# Editing a nanobody against transcription factor E

The target was the HTH TFE/IIEalpha-type domain of transcription factor E from Pyrobaculum arsenaticum: MKDAYLYVVEKSVAWEFDSPEYGRLARKIVELLYERKEDLTDDRIAILLNISTAETRRILQYLMKLNLIGVRKKTTEDYRIEYAWYVDDEIIR

The starting binder was a nanobody (VHH) of 115 residues: QLQLVESGGGLVQAGGSMRLSCAASRNLDFYSMGWHRQAPGKQRELVAKIGIATTRYADSVKGRFTISRDNTKNTVYLQMNSLKVEDTAVYYCAAFNPRSVEDYWGQGTQVTVSS

Every structure and binding outcome described here was computed, not measured. Residues are numbered sequentially along each chain, without an antibody numbering scheme.

The site was a mostly helical surface. In the starting model, the binder's CDR2 residues I52, A53 and T54 made backbone hydrogen bonds to target E16, and between them they packed against target F17, Y62, K65 and L66. Binder K49 and R56 formed salt bridges with target D18. In CDR3, F96 lay against target S12 and W15, P98 against target L66, and V101 against target Y7, V8 and K11. Each candidate was made from, and compared with, the best design so far, called the incumbent.

1. V101N, in CDR3, was predicted to weaken binding greatly. The valine had packed against target Y7, V8 and K11, but with asparagine the binder could not be placed with confidence, so no new contacts could be assigned. An amide is costly to remove from water, and it probably found little compensation among a ring, a valine and the hydrocarbon stem of a lysine. The starting design remained the incumbent.

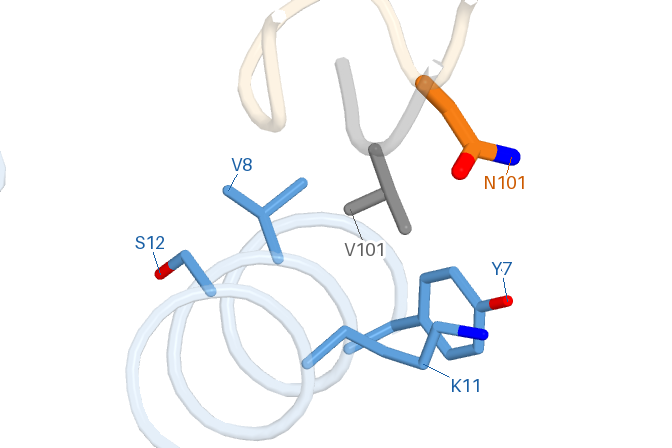
The V101N edit, with the old side chain in gray, the new one in orange, and target Y7, V8, K11 and S12 in blue. In every panel, a dashed line is a polar contact in that particular model; some don't hold up in repeat predictions, and the text doesn't count them.

2. F96L, also in CDR3, left predicted binding about the same. Phenylalanine had touched target S12 and W15, whereas leucine touched only W15. Elsewhere, binder R99 settled against target L66, binder V101 exchanged target V8 for S12, and binder R56 lost its salt bridge to target D18. A sizeable aliphatic group seemed able to stand in for the ring beside the tryptophan, but the edit offered no advantage and was not kept.

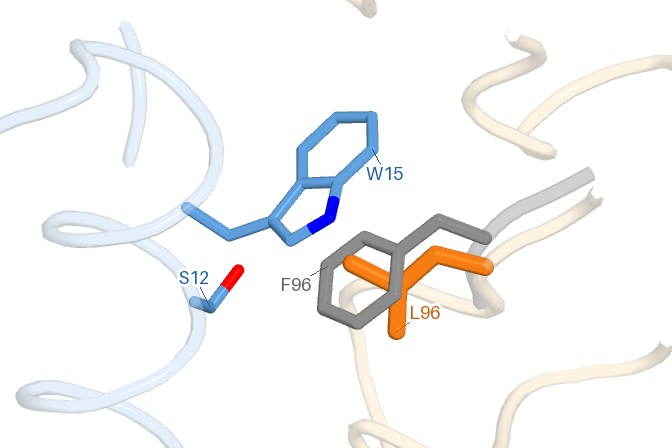
The F96L edit beside target S12 and W15.

3. With the CDR3 edit R99V, predicted binding was much weaker. Arginine had only grazed target V8, S12 and L66, and valine grazed V8 and S12, so the direct contacts did not explain the size of the loss. Nearby, however, binder F96 lost its packing against target S12, and binder V101 against target K11. A β-branched residue may have altered the shape of the loop and displaced its neighbours. Arginine was retained.

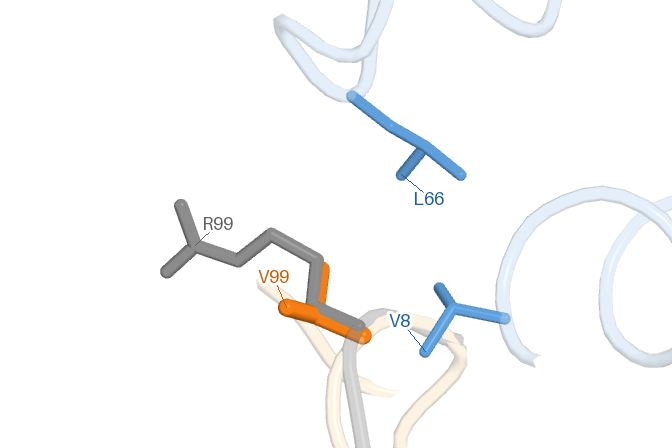
The R99V edit with target V8 and L66.

4. The candidate carrying F96G was predicted to bind far more weakly. The edit removed the ring that had rested on target S12 and W15, and no reliable binding arrangement emerged. Since leucine had been tolerated, the likely problem was the loss of hydrophobic bulk beside W15, perhaps compounded by the flexibility that glycine gives a backbone. The candidate was discarded.

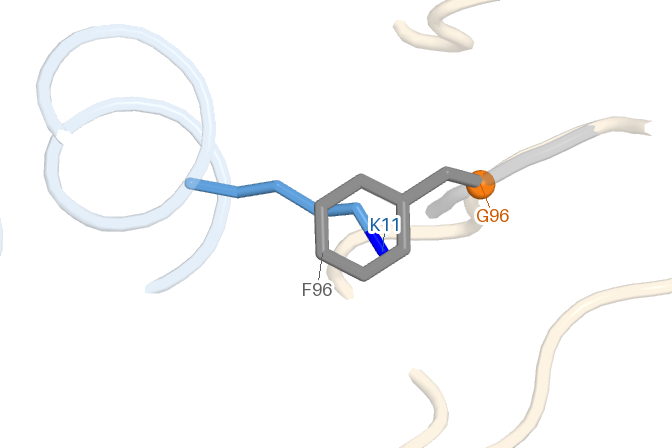
The F96G edit with target K11, showing the old binder laid onto the new pose.

5. F96Y was predicted to weaken binding. Tyrosine kept the contact with target W15 and lost that with S12, while binder R99 gained packing against target L66. Leucine had produced these same changes without penalty, so they could not by themselves account for the result. The added hydroxyl may have been too polar or too long for the space. Phenylalanine stayed.

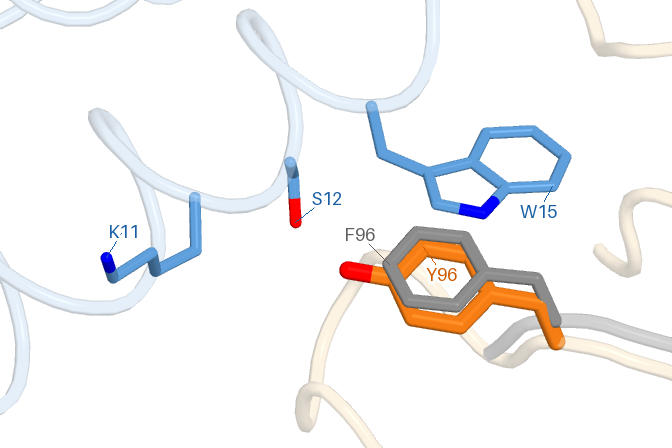
The F96Y edit near target K11, S12 and W15.

6. A53M, in CDR2, was predicted to strengthen binding greatly. Alanine had packed against target E16 and Y62. Methionine preserved the backbone hydrogen bond to E16 and packed against target F17, Q61, Y62 and K65. Its long, flexible, nonpolar side chain probably filled space between the aromatic rings and the stems of the polar residues that a methyl group could not reach. This candidate became the incumbent.

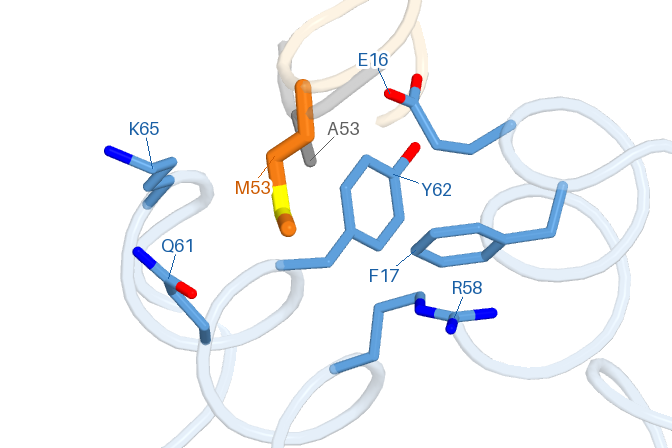
The A53M edit among target E16, F17, R58, Q61, Y62 and K65.

7. Predicted binding was weaker after M53Q. Glutamine kept the backbone bond to target E16 and the contact with Y62, and it added hydrogen bonds to target K65 and the backbone of target R58. It gave up methionine's packing against target F17, Q61 and K65. Because the two side chains are similar in length, the comparison suggested that nonpolar packing was worth more here than hydrogen bonds, which must compete with water. Methionine was kept.

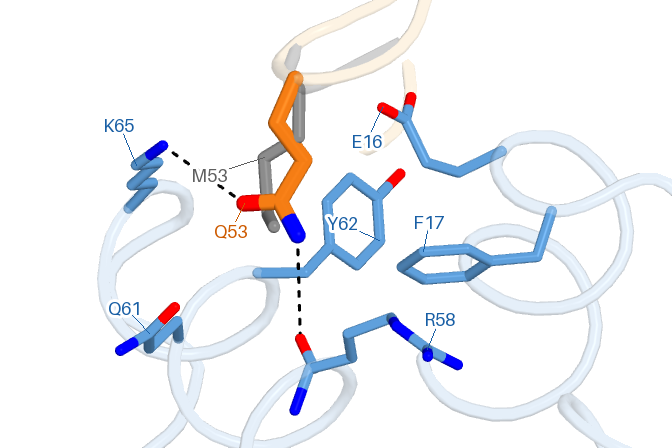
The M53Q edit among target E16, F17, R58, Q61, Y62 and K65.

8. V101A was predicted to strengthen binding slightly. Alanine touched target Y7, V8 and K11 just as valine had, so the contacts offered no clear reason for the gain. Together with the asparagine result, this suggested that the patch suited a small nonpolar group, with a methyl perhaps fitting a little more easily. The new incumbent carried A53M and V101A.

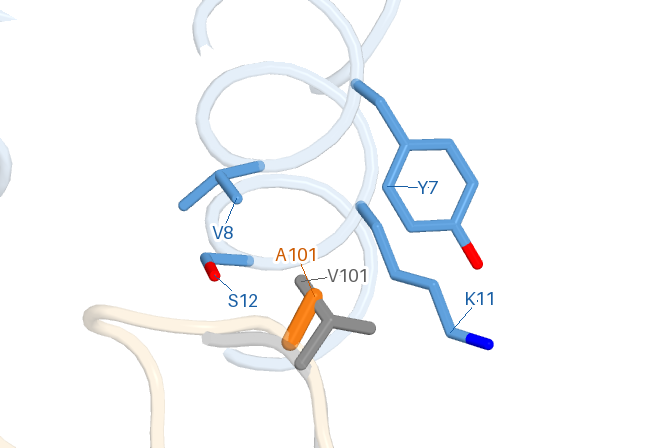
The V101A edit with target Y7, V8, K11 and S12.

9. In CDR1, S32Y made predicted binding much weaker. Serine had rested against target W15, and tyrosine reached both W15 and L66. At the same time, binder I52 and R99 lost their packing against target L66, and binder T54 its packing against target E16. Binder R56 gained contact with target F17 but came near the like charge of target R58, while binder A101 gained a backbone hydrogen bond to target K11. The large ring probably crowded the interface, making its own contacts at the expense of its neighbours'. The edit was dropped.

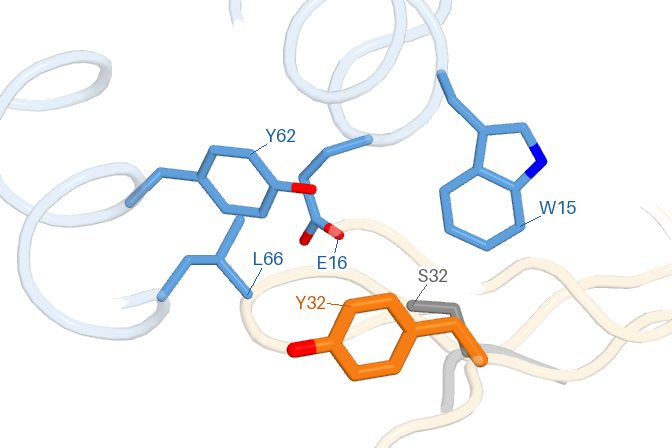
The S32Y edit beside target W15, E16, Y62 and L66.

10. The CDR3 edit P98Y was predicted to weaken binding. Like proline, tyrosine made a backbone hydrogen bond to target S12 and lay against target L66. The losses were nearby: binder R99 no longer packed against L66 or bonded to its backbone, as it had in the incumbent, and binder A101 lost contact with target V8. Proline's restricted backbone may have held the loop in a shape that supported those contacts, and the incumbent kept it.

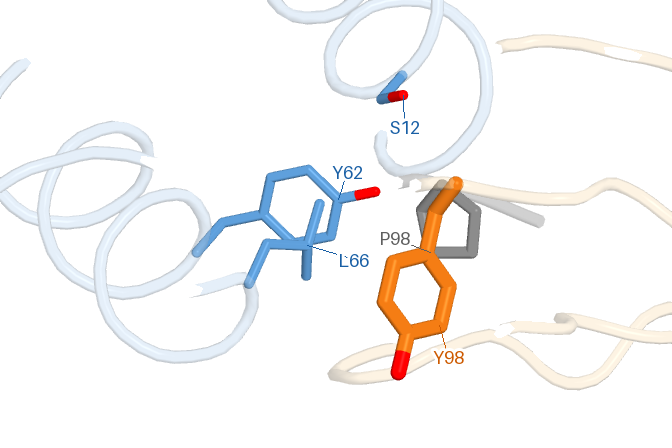
The P98Y edit with target S12, Y62 and L66.

11. Predicted binding was essentially unchanged by I52L in CDR2. Leucine reproduced isoleucine's backbone hydrogen bond to target E16 and its packing against target Y62, K65 and L66. A salt bridge appeared between binder D103 and target K11, without evident benefit. The position seemed indifferent to where the side chain branched, and the incumbent stood.

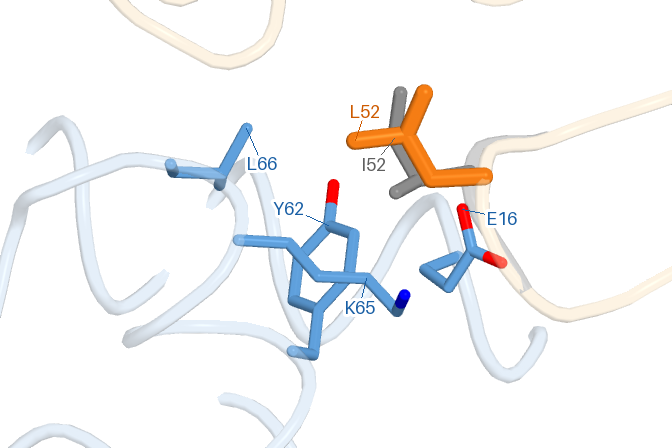
The I52L edit near target E16, Y62, K65 and L66.

12. I52A had no appreciable effect on predicted binding. Alanine kept the backbone bond to target E16 and the contact with Y62 but no longer reached K65 or L66, and binder A101 lost its packing against target Y7 and V8. That these losses cost so little suggested that position 52 contributed mainly through its backbone. The edit was not carried forward.

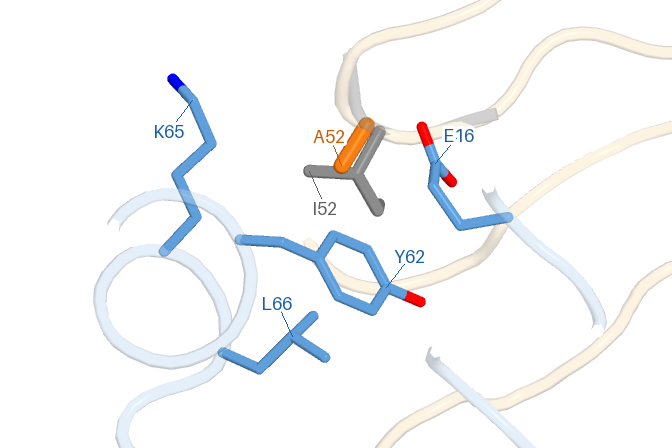
The I52A edit near target E16, Y62, K65 and L66.

13. The I52H candidate was predicted to bind about as well as the incumbent. Histidine retained the backbone bond to target E16 and touched Y62 and L66, though not K65. Binder S32, T54 and R56 lost packing against target W15, E16 and D18, respectively, and R56 approached the positive charge of target R58. Tolerance of even a polar ring supported the inference that the backbone mattered most here. Isoleucine remained.

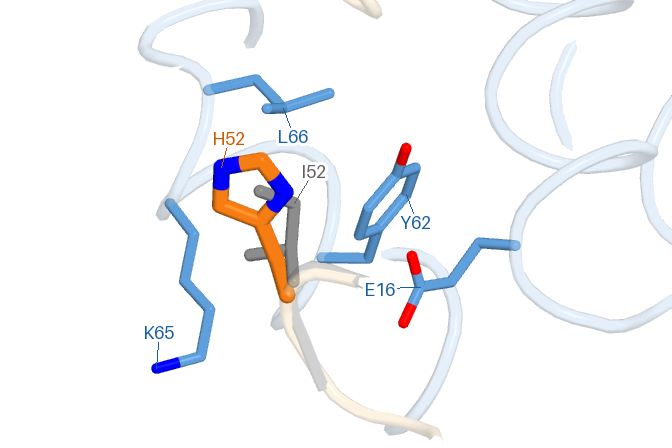
The I52H edit near target E16, Y62, K65 and L66.

14. S32G was predicted to strengthen binding. Serine had packed against target W15, whereas glycine scarcely reached it, so added contact at this position was not the explanation. Removing the side chain may have given the tryptophan more room or avoided burying a hydroxyl. Either reading fitted the large loss with the bulkier, hydroxyl-bearing tyrosine. This candidate became the incumbent.

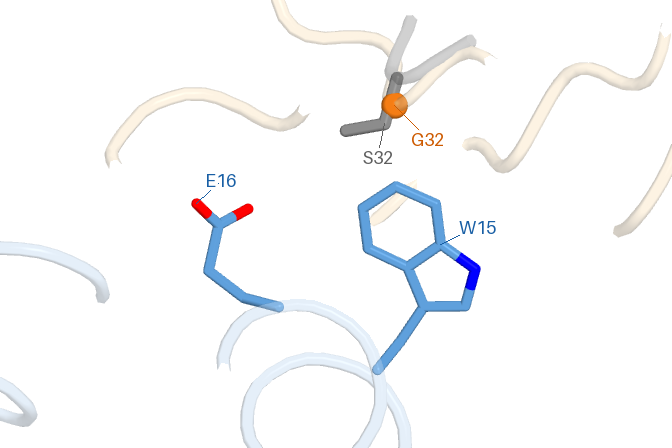
The S32G edit beside target W15 and E16.

The best design overall combined S32G, A53M and V101A. Its predicted binding was much stronger than that of the starting design, and its interface was modelled with confidence.

Its sequence was: QLQLVESGGGLVQAGGSMRLSCAASRNLDFYGMGWHRQAPGKQRELVAKIGIMTTRYADSVKGRFTISRDNTKNTVYLQMNSLKVEDTAVYYCAAFNPRSAEDYWGQGTQVTVSS

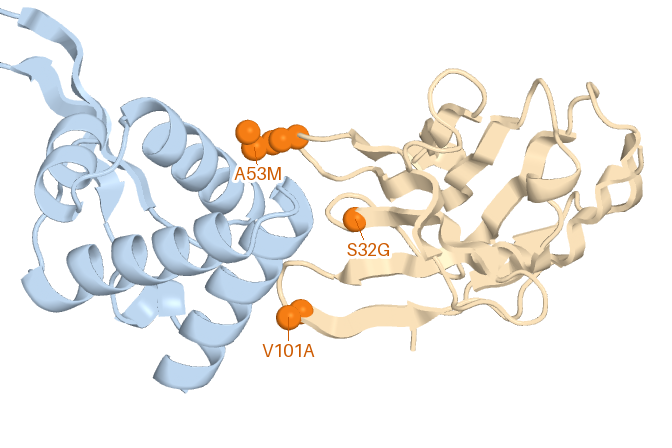
The whole final complex, with the target in pale blue, the binder in pale orange, and the side chains that differ from the start as orange spheres.

Against this target, the predictions favored a binder whose CDR2 backbone at positions 52 to 54 hydrogen-bonded to target E16, flanked by salt bridges from binder K49 and R56 to target D18. Binder K49, T54 and R56 were never edited, so their side-chain preferences went untested. The largest predicted gain came from a long nonpolar side chain at binder position 53, lying against target F17, Q61, Y62 and K65. Position 52 accepted every replacement tried.

Around target W15, the predictions favored a sizeable hydrophobic residue at binder position 96, either phenylalanine or leucine, and glycine at position 32. In the rest of CDR3, they favored keeping P98 and R99 beside target L66, with a small nonpolar residue at position 101 against target Y7 and V8. They disfavored an amide at binder position 53 or 101, tyrosine at 32, 96 or 98, glycine at 96, and valine at 99.